Target, a tRNA-uridine aminocarboxypropyltransferase from Paraglaciecola (possibly a single domain of it): MTTIKTNKRQICEKCGYPQNTCLCVWVNPITAPLNIIILQHSKEAKHAKNTVKLLALGLKKITVLVGEKPDDWTELAQHVAKQPQDYSLFYPHEQSTSVESISSPELKQRVFPVNHNVIFIDASWRKALKIWHLNPWLQQCNNWHFTNPPDNQYHIRHTSQQDSLSTLESVAYVLEHTHNIDCSQLHALFSKMQQKCFLENYKQ

Starting nanobody: QVQLQESGGGLVQPGGSLRLSCAASGDISRFIAMGWYRQSPGKQRELVATIFDDGETFHVYSVKGRFTISRENAKNAWYLQMNSLKPEDTGVYYCHAEGEGLRSSWGQGTQVTVSS

Backbone model:
Amino acid sequence: MTTIKTNKRQICEKCGYPQNTCLCVWVNPITAPLNIIILQHSKEAKHAKNTVKLLALGLKKITVLVGEKPDDWTELAQHVAKQPQDYSLFYPHEQSTSVESISSPELKQRVFPVNHNVIFIDASWRKALKIWHLNPWLQQCNNWHFTNPPDNQYHIRHTSQQDSLSTLESVAYVLEHTHNIDCSQLHALFSKMQQKCFLENYKQ
Amino acid sequence: QVQLQESGGGLVQPGGSLRLSCAASGDISRFIAMGWYRQSPGKQRELVATIFDDGETFHVYSVKGRFTISRENAKNAWYLQMNSLKPEDTGVYYCHAEGEGLRSSWGQGTQVTVSS
Repeated sequence: MTTIKTNKRQICEKCGYPQNTCLCVWVNPITAPLNIIILQHSKEAKHAKNTVKLLALGLKKITVLVGEKPDDWTELAQHVAKQPQDYSLFYPHEQSTSVESISSPELKQRVFPVNHNVIFIDASWRKALKIWHLNPWLQQCNNWHFTNPPDNQYHIRHTSQQDSLSTLESVAYVLEHTHNIDCSQLHALFSKMQQKCFLENYKQ
Repeated sequence: QVQLQESGGGLVQPGGSLRLSCAASGDISRFIAMGWYRQSPGKQRELVATIFDDGETFHVYSVKGRFTISRENAKNAWYLQMNSLKPEDTGVYYCHAEGEGLRSSWGQGTQVTVSS
């Protein structure tokens, strides 16, 4: 009966997307000289269009920790408290520093050395602010923001151009700025995911 | 444009209580987190407690069970009830409000001294 079975939403075991929107052809993982750590709010982990799933496919090494409260991240919190100079948090706040102010190659290597830990928060802006306050150990990190981020890669604009970058785009920007990493494979993977997801919604 | 003013600090014996108040002038509807920080002599400013716009609260471990943050929306104010005070709680207490887009405001600070 395999020839008359209706297609169900079966998941590709390699990329984790439905087989009719499989992304494996575009998964070419890159090596990053930084330890990428994603603090992901549990509500974001359930979104089908969440870009952290794409990052996990497109980077050879990434750490994704789902949570919100201090007990969810005890080990990381202890490591940050012990060696805060080894951690950078990309989260805009009053006391954060523009990453673009780190412009010379020598300074980039000193501030963001190979195997430096960089933390991103994958959450809505409201939930990210809550995570920031619930986890005061985050405030011990070197904190950064983007002053002149690139335009996001959504060419289908339903909202203001001033919206923040996706988590994938933020990670790629940091890798490109601090180490001149060629993130074209990550950007291509993101573009293909959006293209396939848009075509699925249009058919429906 | 939002200004914050603390009140309620002072000198108190160990085991005593104080209630700090933060009054805001201007529109605080865009703030999501309202809270208290403290700075002890020779140390960096540290978070003490936060109340969010949905009413959820957070207290750091060292004050949990002794301090309680609360807010009064009608008065644009939030409070820190400090019970069972210890000498370690001595410092300048600052109220703080934070919202979207790096919007934040600090008070000027009120001294709390716990000494016998």

The target site has a helical part, with Trp125, Arg126, Leu129, Lys130, His133 and Leu134, and a loop part, with Pro92, His93 and Glu94. Numbering runs sequentially along each chain and follows no antibody scheme. All structures and changes in binding described here are computed, and none has been measured.

Q: The first trial is I32K/T50L/E56R/E100M. The binder's Ile32 (CDR1) rests against target Trp125, Arg126 and Leu129. In CDR2, Thr50 hydrogen-bonds to target His133 and Glu56 forms a salt bridge with target Lys130, while Glu100 (CDR3) touches Trp125. What happens?

A: The variant ranks worse than the start, which remains the working design. It cannot be placed reliably on the target, so its contacts are unknown. Repulsion between the new Arg56 and target Lys130 is one possible cause.

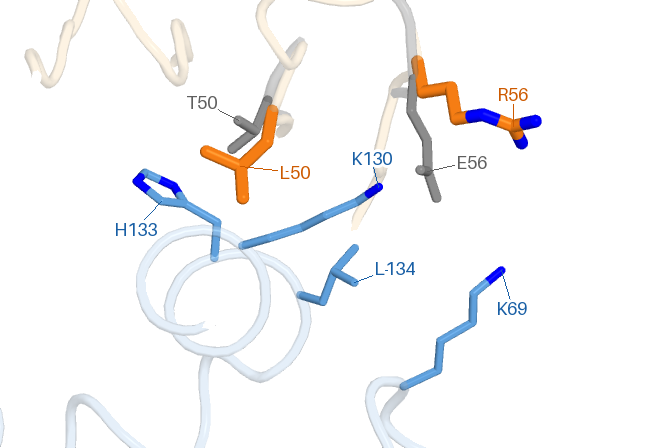
E56R and T50L are laid onto the earlier design's pose near target Lys130, His133 and Leu134, with old side chains gray, new ones orange and target residues blue. Throughout, dashed lines are the polar contacts of just the one model drawn; the text goes by what most predictions agree on, which may be fewer bonds.

Q: What about A33V/T50S/G101L/S104G? Binder Ala33 (CDR1) and Thr50 both meet target His133. In CDR3, Gly101 grazes target Trp125 and Ser104 hydrogen-bonds to target Glu94.

A: Computed binding goes down, and the pose is uncertain. Glycine lacks the hydroxyl of Ser104, which may cost the bond to Glu94, but any of the substitutions could contribute.

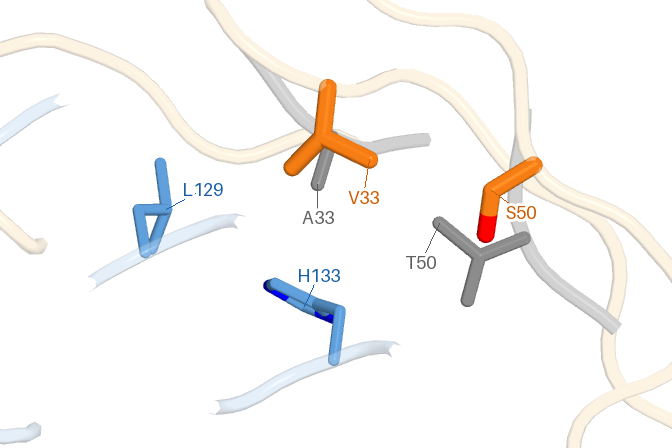
A33V and T50S are shown beside target Leu129 and His133.

Q: How does I32T/T50I/D53M/L102Y fare? Besides the helix contacts of binder Ile32 and Thr50, it alters Asp53 (CDR2), salt-bridged to target Arg126, and Leu102 (CDR3), which lies against target Pro92 and His93.

A: It is a poorer predicted binder, with no dependable model of the complex. Methionine cannot form a salt bridge and isoleucine has no hydroxyl, so lost polar pairing is a plausible reason.

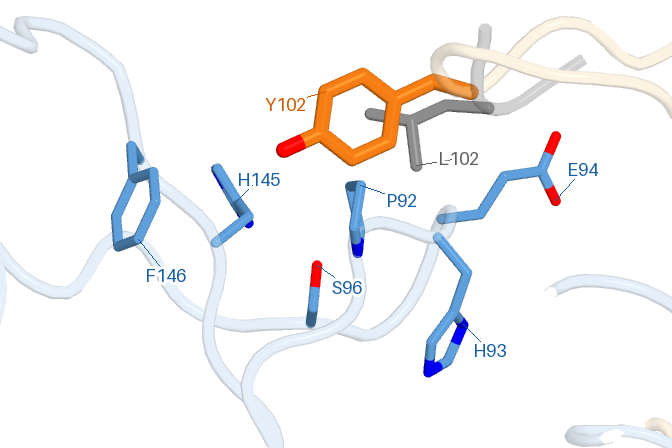
L102Y is shown with target Pro92, His93, Glu94 and His145.

Q: Binder Glu100 leans on target Trp125. What does E100T do alone?

A: Predicted affinity is lower. Thr100 still meets Trp125, so the contacts do not explain the drop. A short, branched side chain may simply fit the indole ring less well.

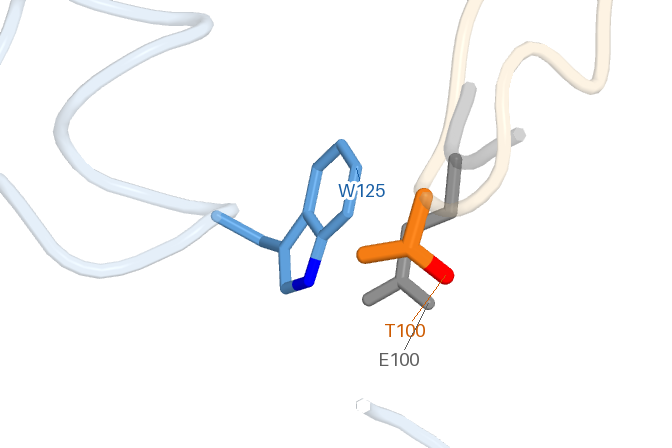
E100T is shown next to target Trp125.

Q: I32F/T50W/F52Y/L102F enlarges binder Ile32 and Thr50 at the helix and Leu102 at the target loop. It also changes Phe52 (CDR2), which sits against target Lys130, His133 and Leu134. What is the result?

A: The set is predicted to be damaging and yields no trustworthy pose. So much added aromatic bulk may crowd the interface, though no single substitution can be blamed.

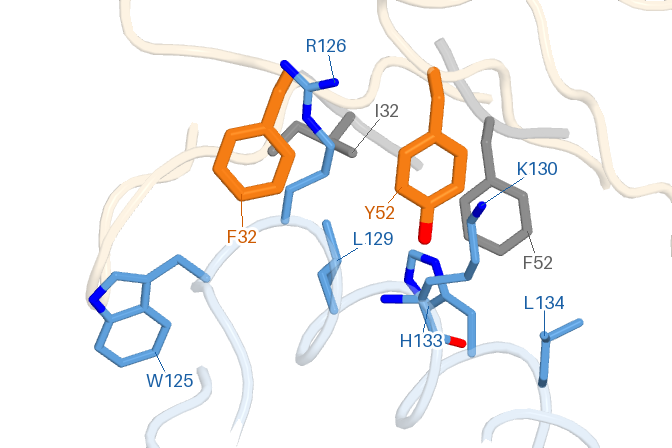
F52Y and I32F are shown along target Trp125, Leu129, Lys130 and His133.

Q: F52I/F58H/G99M/L102R again changes binder Phe52 at the helix and Leu102 at the target loop. It also replaces Phe58 (CDR2), which touches target Pro70, Leu134 and Pro136, and Gly99 (CDR3), which skims target Trp125. How does it rank?

A: Far worse, and its placement is unresolved. Removing the ring at 52 while making hydrophobic positions polar or charged probably undermines the packing.

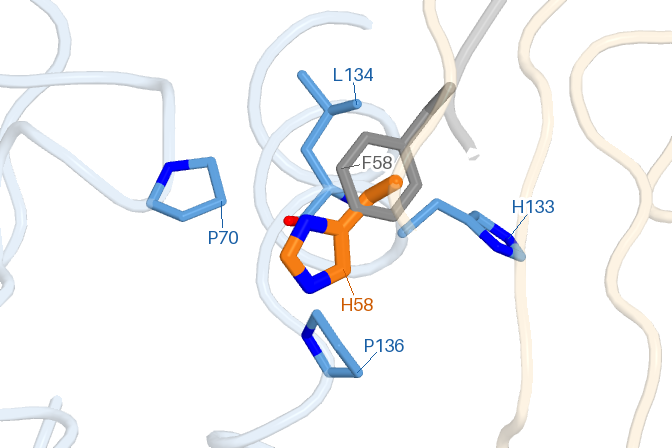
F58H is shown among target Pro70, His133, Leu134 and Pro136.

Q: Binder Glu98 (CDR3) lies against target Leu129 and hydrogen-bonds to target His133. What follows from reversing its charge with E98K?

A: Computed binding goes down. No reliable contacts emerge, but glutamate can accept a hydrogen bond from histidine and charged lysine cannot, which suggests that an acceptor is useful here.

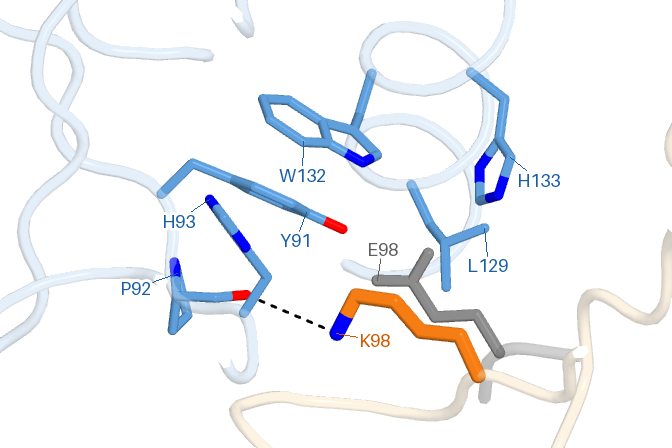
E98K is shown with target His93, Leu129, Trp132 and His133.

Q: What does F52Y do by itself, adding a hydroxyl to the binder ring that covers target Lys130, His133 and Leu134?

A: Predicted affinity is higher, and this becomes the working design. Tyr52 stays against Lys130 and His133, leaves Leu134, and gains a hydrogen bond to His133. Elsewhere, binder framework residue Leu47 now meets His133 and binder Ser104 settles against target Glu94, while binder Ala33 loses His133 and Phe58 loses target Pro136. The likely benefit is a new polar bond that preserves the aromatic packing. The earlier set containing F52Y evidently masked this gain.

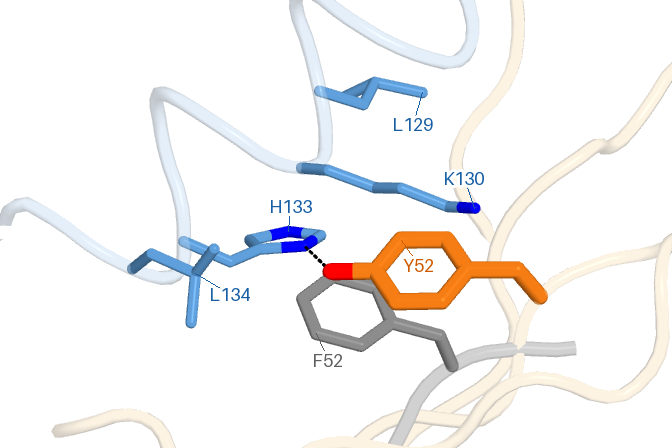
F52Y is shown against target Leu129, Lys130, His133 and Leu134.

Q: With Tyr52 carried forward, D53G removes the binder side chain that pairs with target Arg126. What is the effect?

A: Computed binding goes down sharply. Gly53 hardly reaches Arg126, and binder Glu98 loses its hydrogen bond to target His133. New contacts from binder Tyr52 to target Leu129 and from binder Leu102 to target His145 do not compensate. The salt bridge appears important, although glycine may also loosen CDR2.

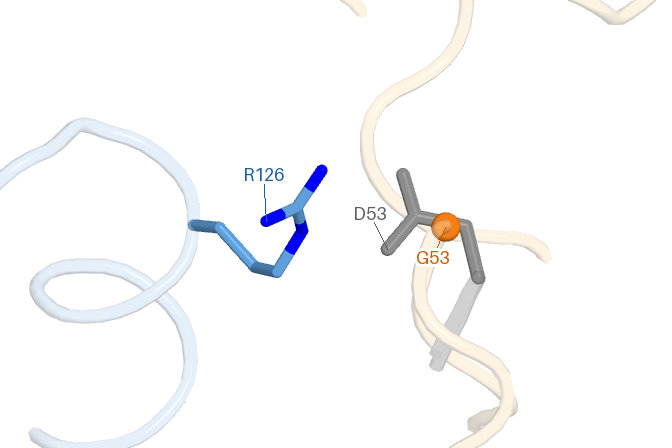
D53G is shown beside target Arg126.

Q: In the working design, binder Ile32 and Tyr52 lie along the helix, Phe58 touches target His133 and Leu134, and Gly101 brushes target Pro92 and Trp125. How does I32Q/Y52D/F58Y/G101S compare?

A: It is a much poorer predicted binder, without a settled pose. Y52D is a natural suspect, since aspartate has neither the ring nor the reach of tyrosine, but this trial does not isolate it.

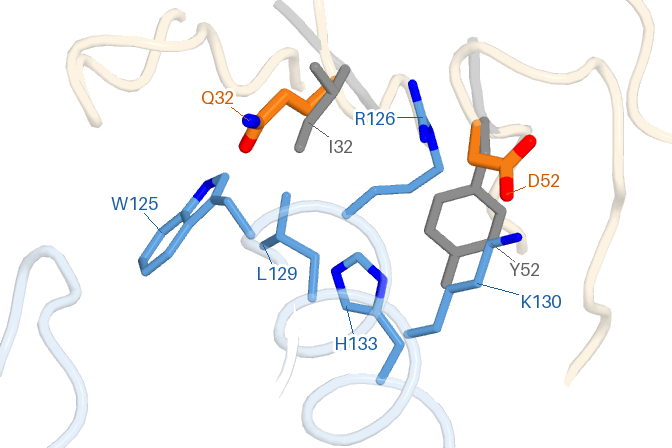
Y52D and I32Q are laid onto the earlier design's pose near target Trp125, Arg126, Lys130 and His133.

Q: F58Y/G99A/E100S/G101A alters binder Phe58, beside target His133 and Leu134, and a stretch of CDR3. There Glu100 rests on target Trp125, Gly99 grazes target Leu129, and Gly101 grazes target Pro92 and Trp125. What comes of it?

A: Predicted affinity is far lower, and the new contacts cannot be established. Glycine allows backbone angles that alanine resists, so CDR3 may lose the shape it needs.

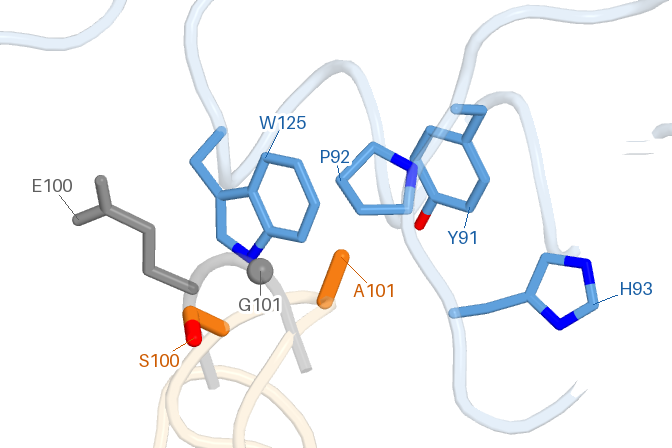
G101A and E100S are laid onto the earlier design's pose near target Pro92, His93 and Trp125.

Q: Binder Gly101 makes only glancing contact with target Pro92 and Trp125. What if G101L is the sole substitution?

A: It is predicted to be very damaging, and no convincing pose is found. Either leucine has no room or the turn depends on glycine's flexibility, it seems. A residue can matter while making little contact.

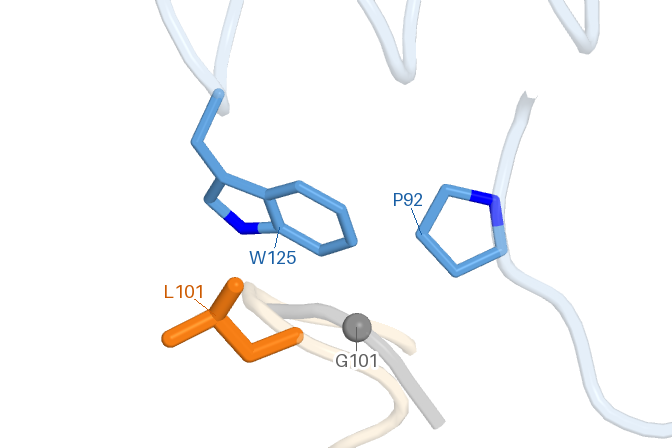
G101L is shown with target Pro92 and Trp125.

Q: Binder Tyr52 lies against target Lys130 and His133 and hydrogen-bonds to the latter. How does Y52W fare?

A: It ranks far worse, with its position on the target uncertain. Tryptophan is bulkier and carries its hydrogen-bond donor elsewhere, so being aromatic is apparently not enough.

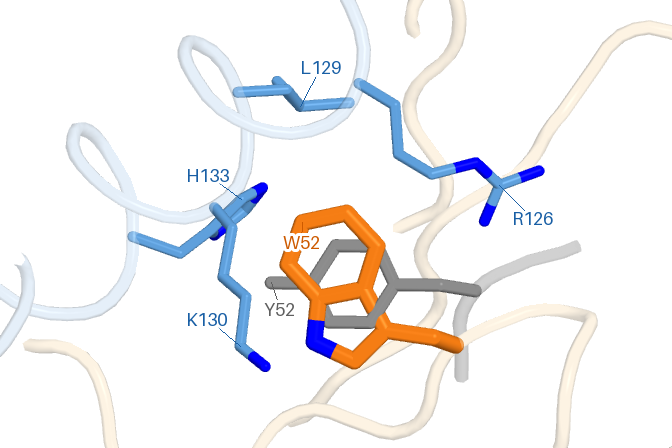
Y52W is shown with target Arg126, Leu129, Lys130 and His133.

Q: What does I32R/D54N/E100Q/S104H do? Binder Asp54 (CDR2) touches target Arg126 and forms a salt bridge with target Lys130. Binder Ile32 and Glu100 share target Trp125, and Ser104 bonds to target Glu94.

A: Computed binding goes down steeply, leaving no reliable structure to inspect. Removing acids and adding arginine makes the binder more positive, which probably suits a helix bearing Arg126 and Lys130 poorly.

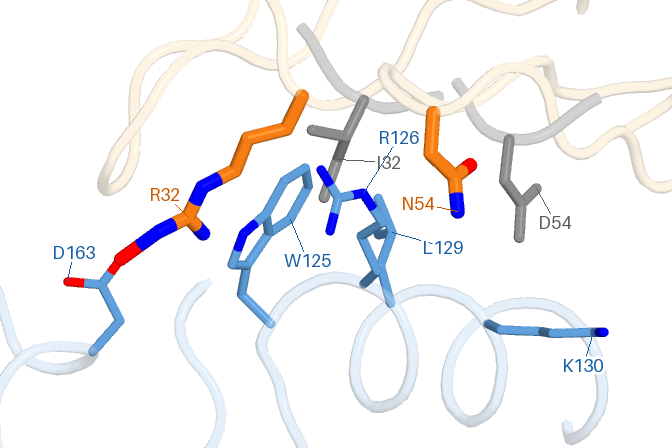
I32R and D54N are shown near target Trp125, Arg126, Leu129 and Lys130.

Q: Binder Leu102 sits against target Pro92 and His93. What happens with L102Y on its own?

A: Predicted affinity is much lower. Tyr102 keeps Pro92 but trades His93 for target Trp125. Binder Glu98 also loses its hydrogen bond to target His133, and binder Ser104 no longer presses against target Glu94. The larger ring may shift CDR3 enough to disturb its other contacts.

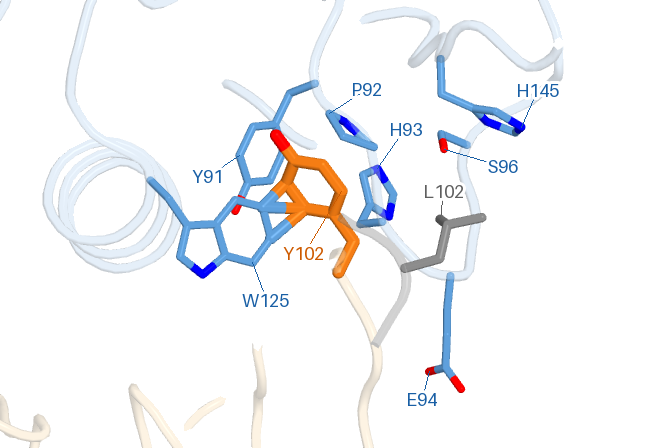
L102Y is shown among target Pro92, His93, Glu94 and Trp125.

Q: Y52L puts an aliphatic side chain where the binder's tyrosine meets target Lys130 and His133. What is the outcome?

A: This is a far poorer predicted binder, and its pose is undetermined. Leucine offers neither a flat ring nor a hydroxyl. Together with the phenylalanine and tryptophan results, this suggests that both the shape and the hydrogen bond of tyrosine count.

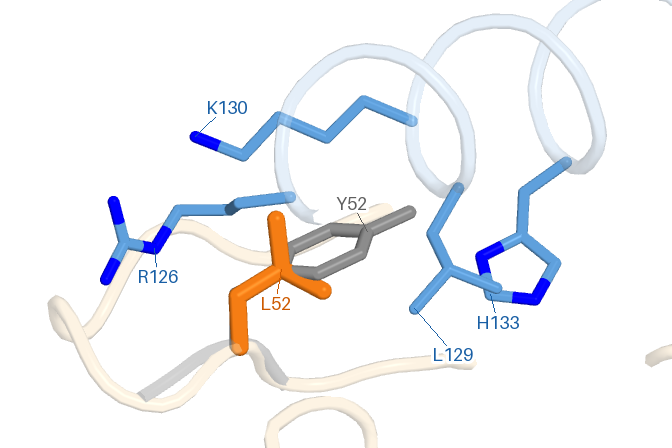
Y52L is laid onto the earlier design's pose beside target Leu129, Lys130 and His133.

Q: How does I32L/F58L/E100P/L102P compare? Binder Ile32 touches target Trp125, Arg126 and Leu129, and Phe58 touches target His133 and Leu134. In CDR3, Glu100 meets Trp125 and Leu102 meets target Pro92 and His93.

A: It ranks better and becomes the working design. Leu32 keeps Trp125 and Leu129, Leu58 keeps Leu134, Pro100 rests on Trp125, and Pro102 rests on His93. Binder Tyr52 also gains Leu129. The substituted residues find no new partners, so contacts alone hardly explain the gain. The prolines may stiffen CDR3 in a suitable shape while laying their rings against aromatic side chains, but the credit belongs to the whole set.

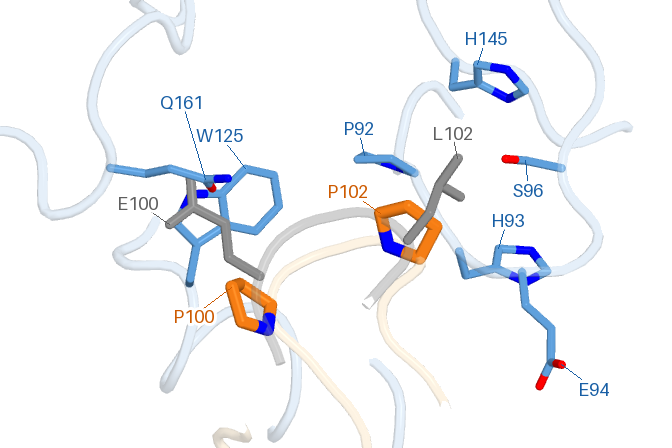
L102P and E100P are shown with target Pro92, His93, Glu94 and Trp125.

The best design overall carries I32L/F52Y/F58L/E100P/L102P. It ranks far better than the start, and its interface is modelled with confidence.

Its sequence: QVQLQESGGGLVQPGGSLRLSCAASGDISRFLAMGWYRQSPGKQRELVATIYDDGETLHVYSVKGRFTISRENAKNAWYLQMNSLKPEDTGVYYCHAEGPGPRSSWGQGTQVTVSS

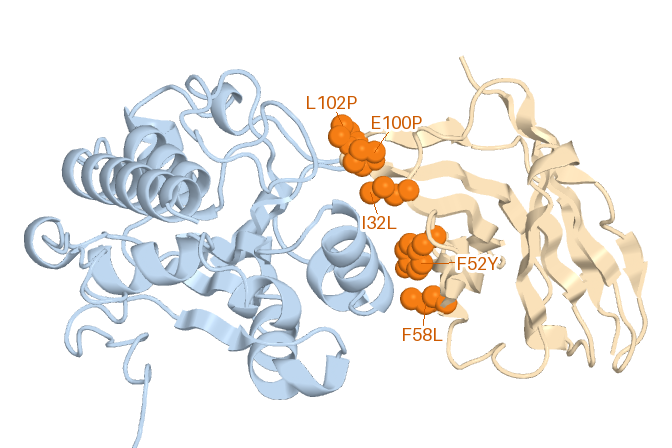
The whole final complex is shown with the target pale blue, the binder pale orange and the side chains that differ from the start as orange spheres.

Q: What does this target want from a binder?

A: The predictions favor tyrosine at binder position 52, lying across target Leu129, Lys130 and His133 and hydrogen-bonding to His133, as binder Glu98 also does. They favor an acidic CDR2 facing the helix's positive charges. In the final model, binder Asp53 and Asp54 pair with target Arg126, and binder Glu56 with Lys130, though of these only Asp53 is tested alone.

Around this core, the favored design uses compact nonpolar side chains, supported as a group: Leu32 and Pro100 on target Trp125, Leu58 on target Leu134, and Pro102 on target His93. It retains Gly101, along with hydrogen bonds from binder Ser104 and framework Trp106 to target Glu94.

In the binder, the predictions argue against tryptophan or leucine at 52, glycine at 53, lysine at 98, threonine at 100, leucine at 101 and tyrosine at 102. More tentatively, they discourage adding positive charge or aromatic bulk across the face that meets the helix.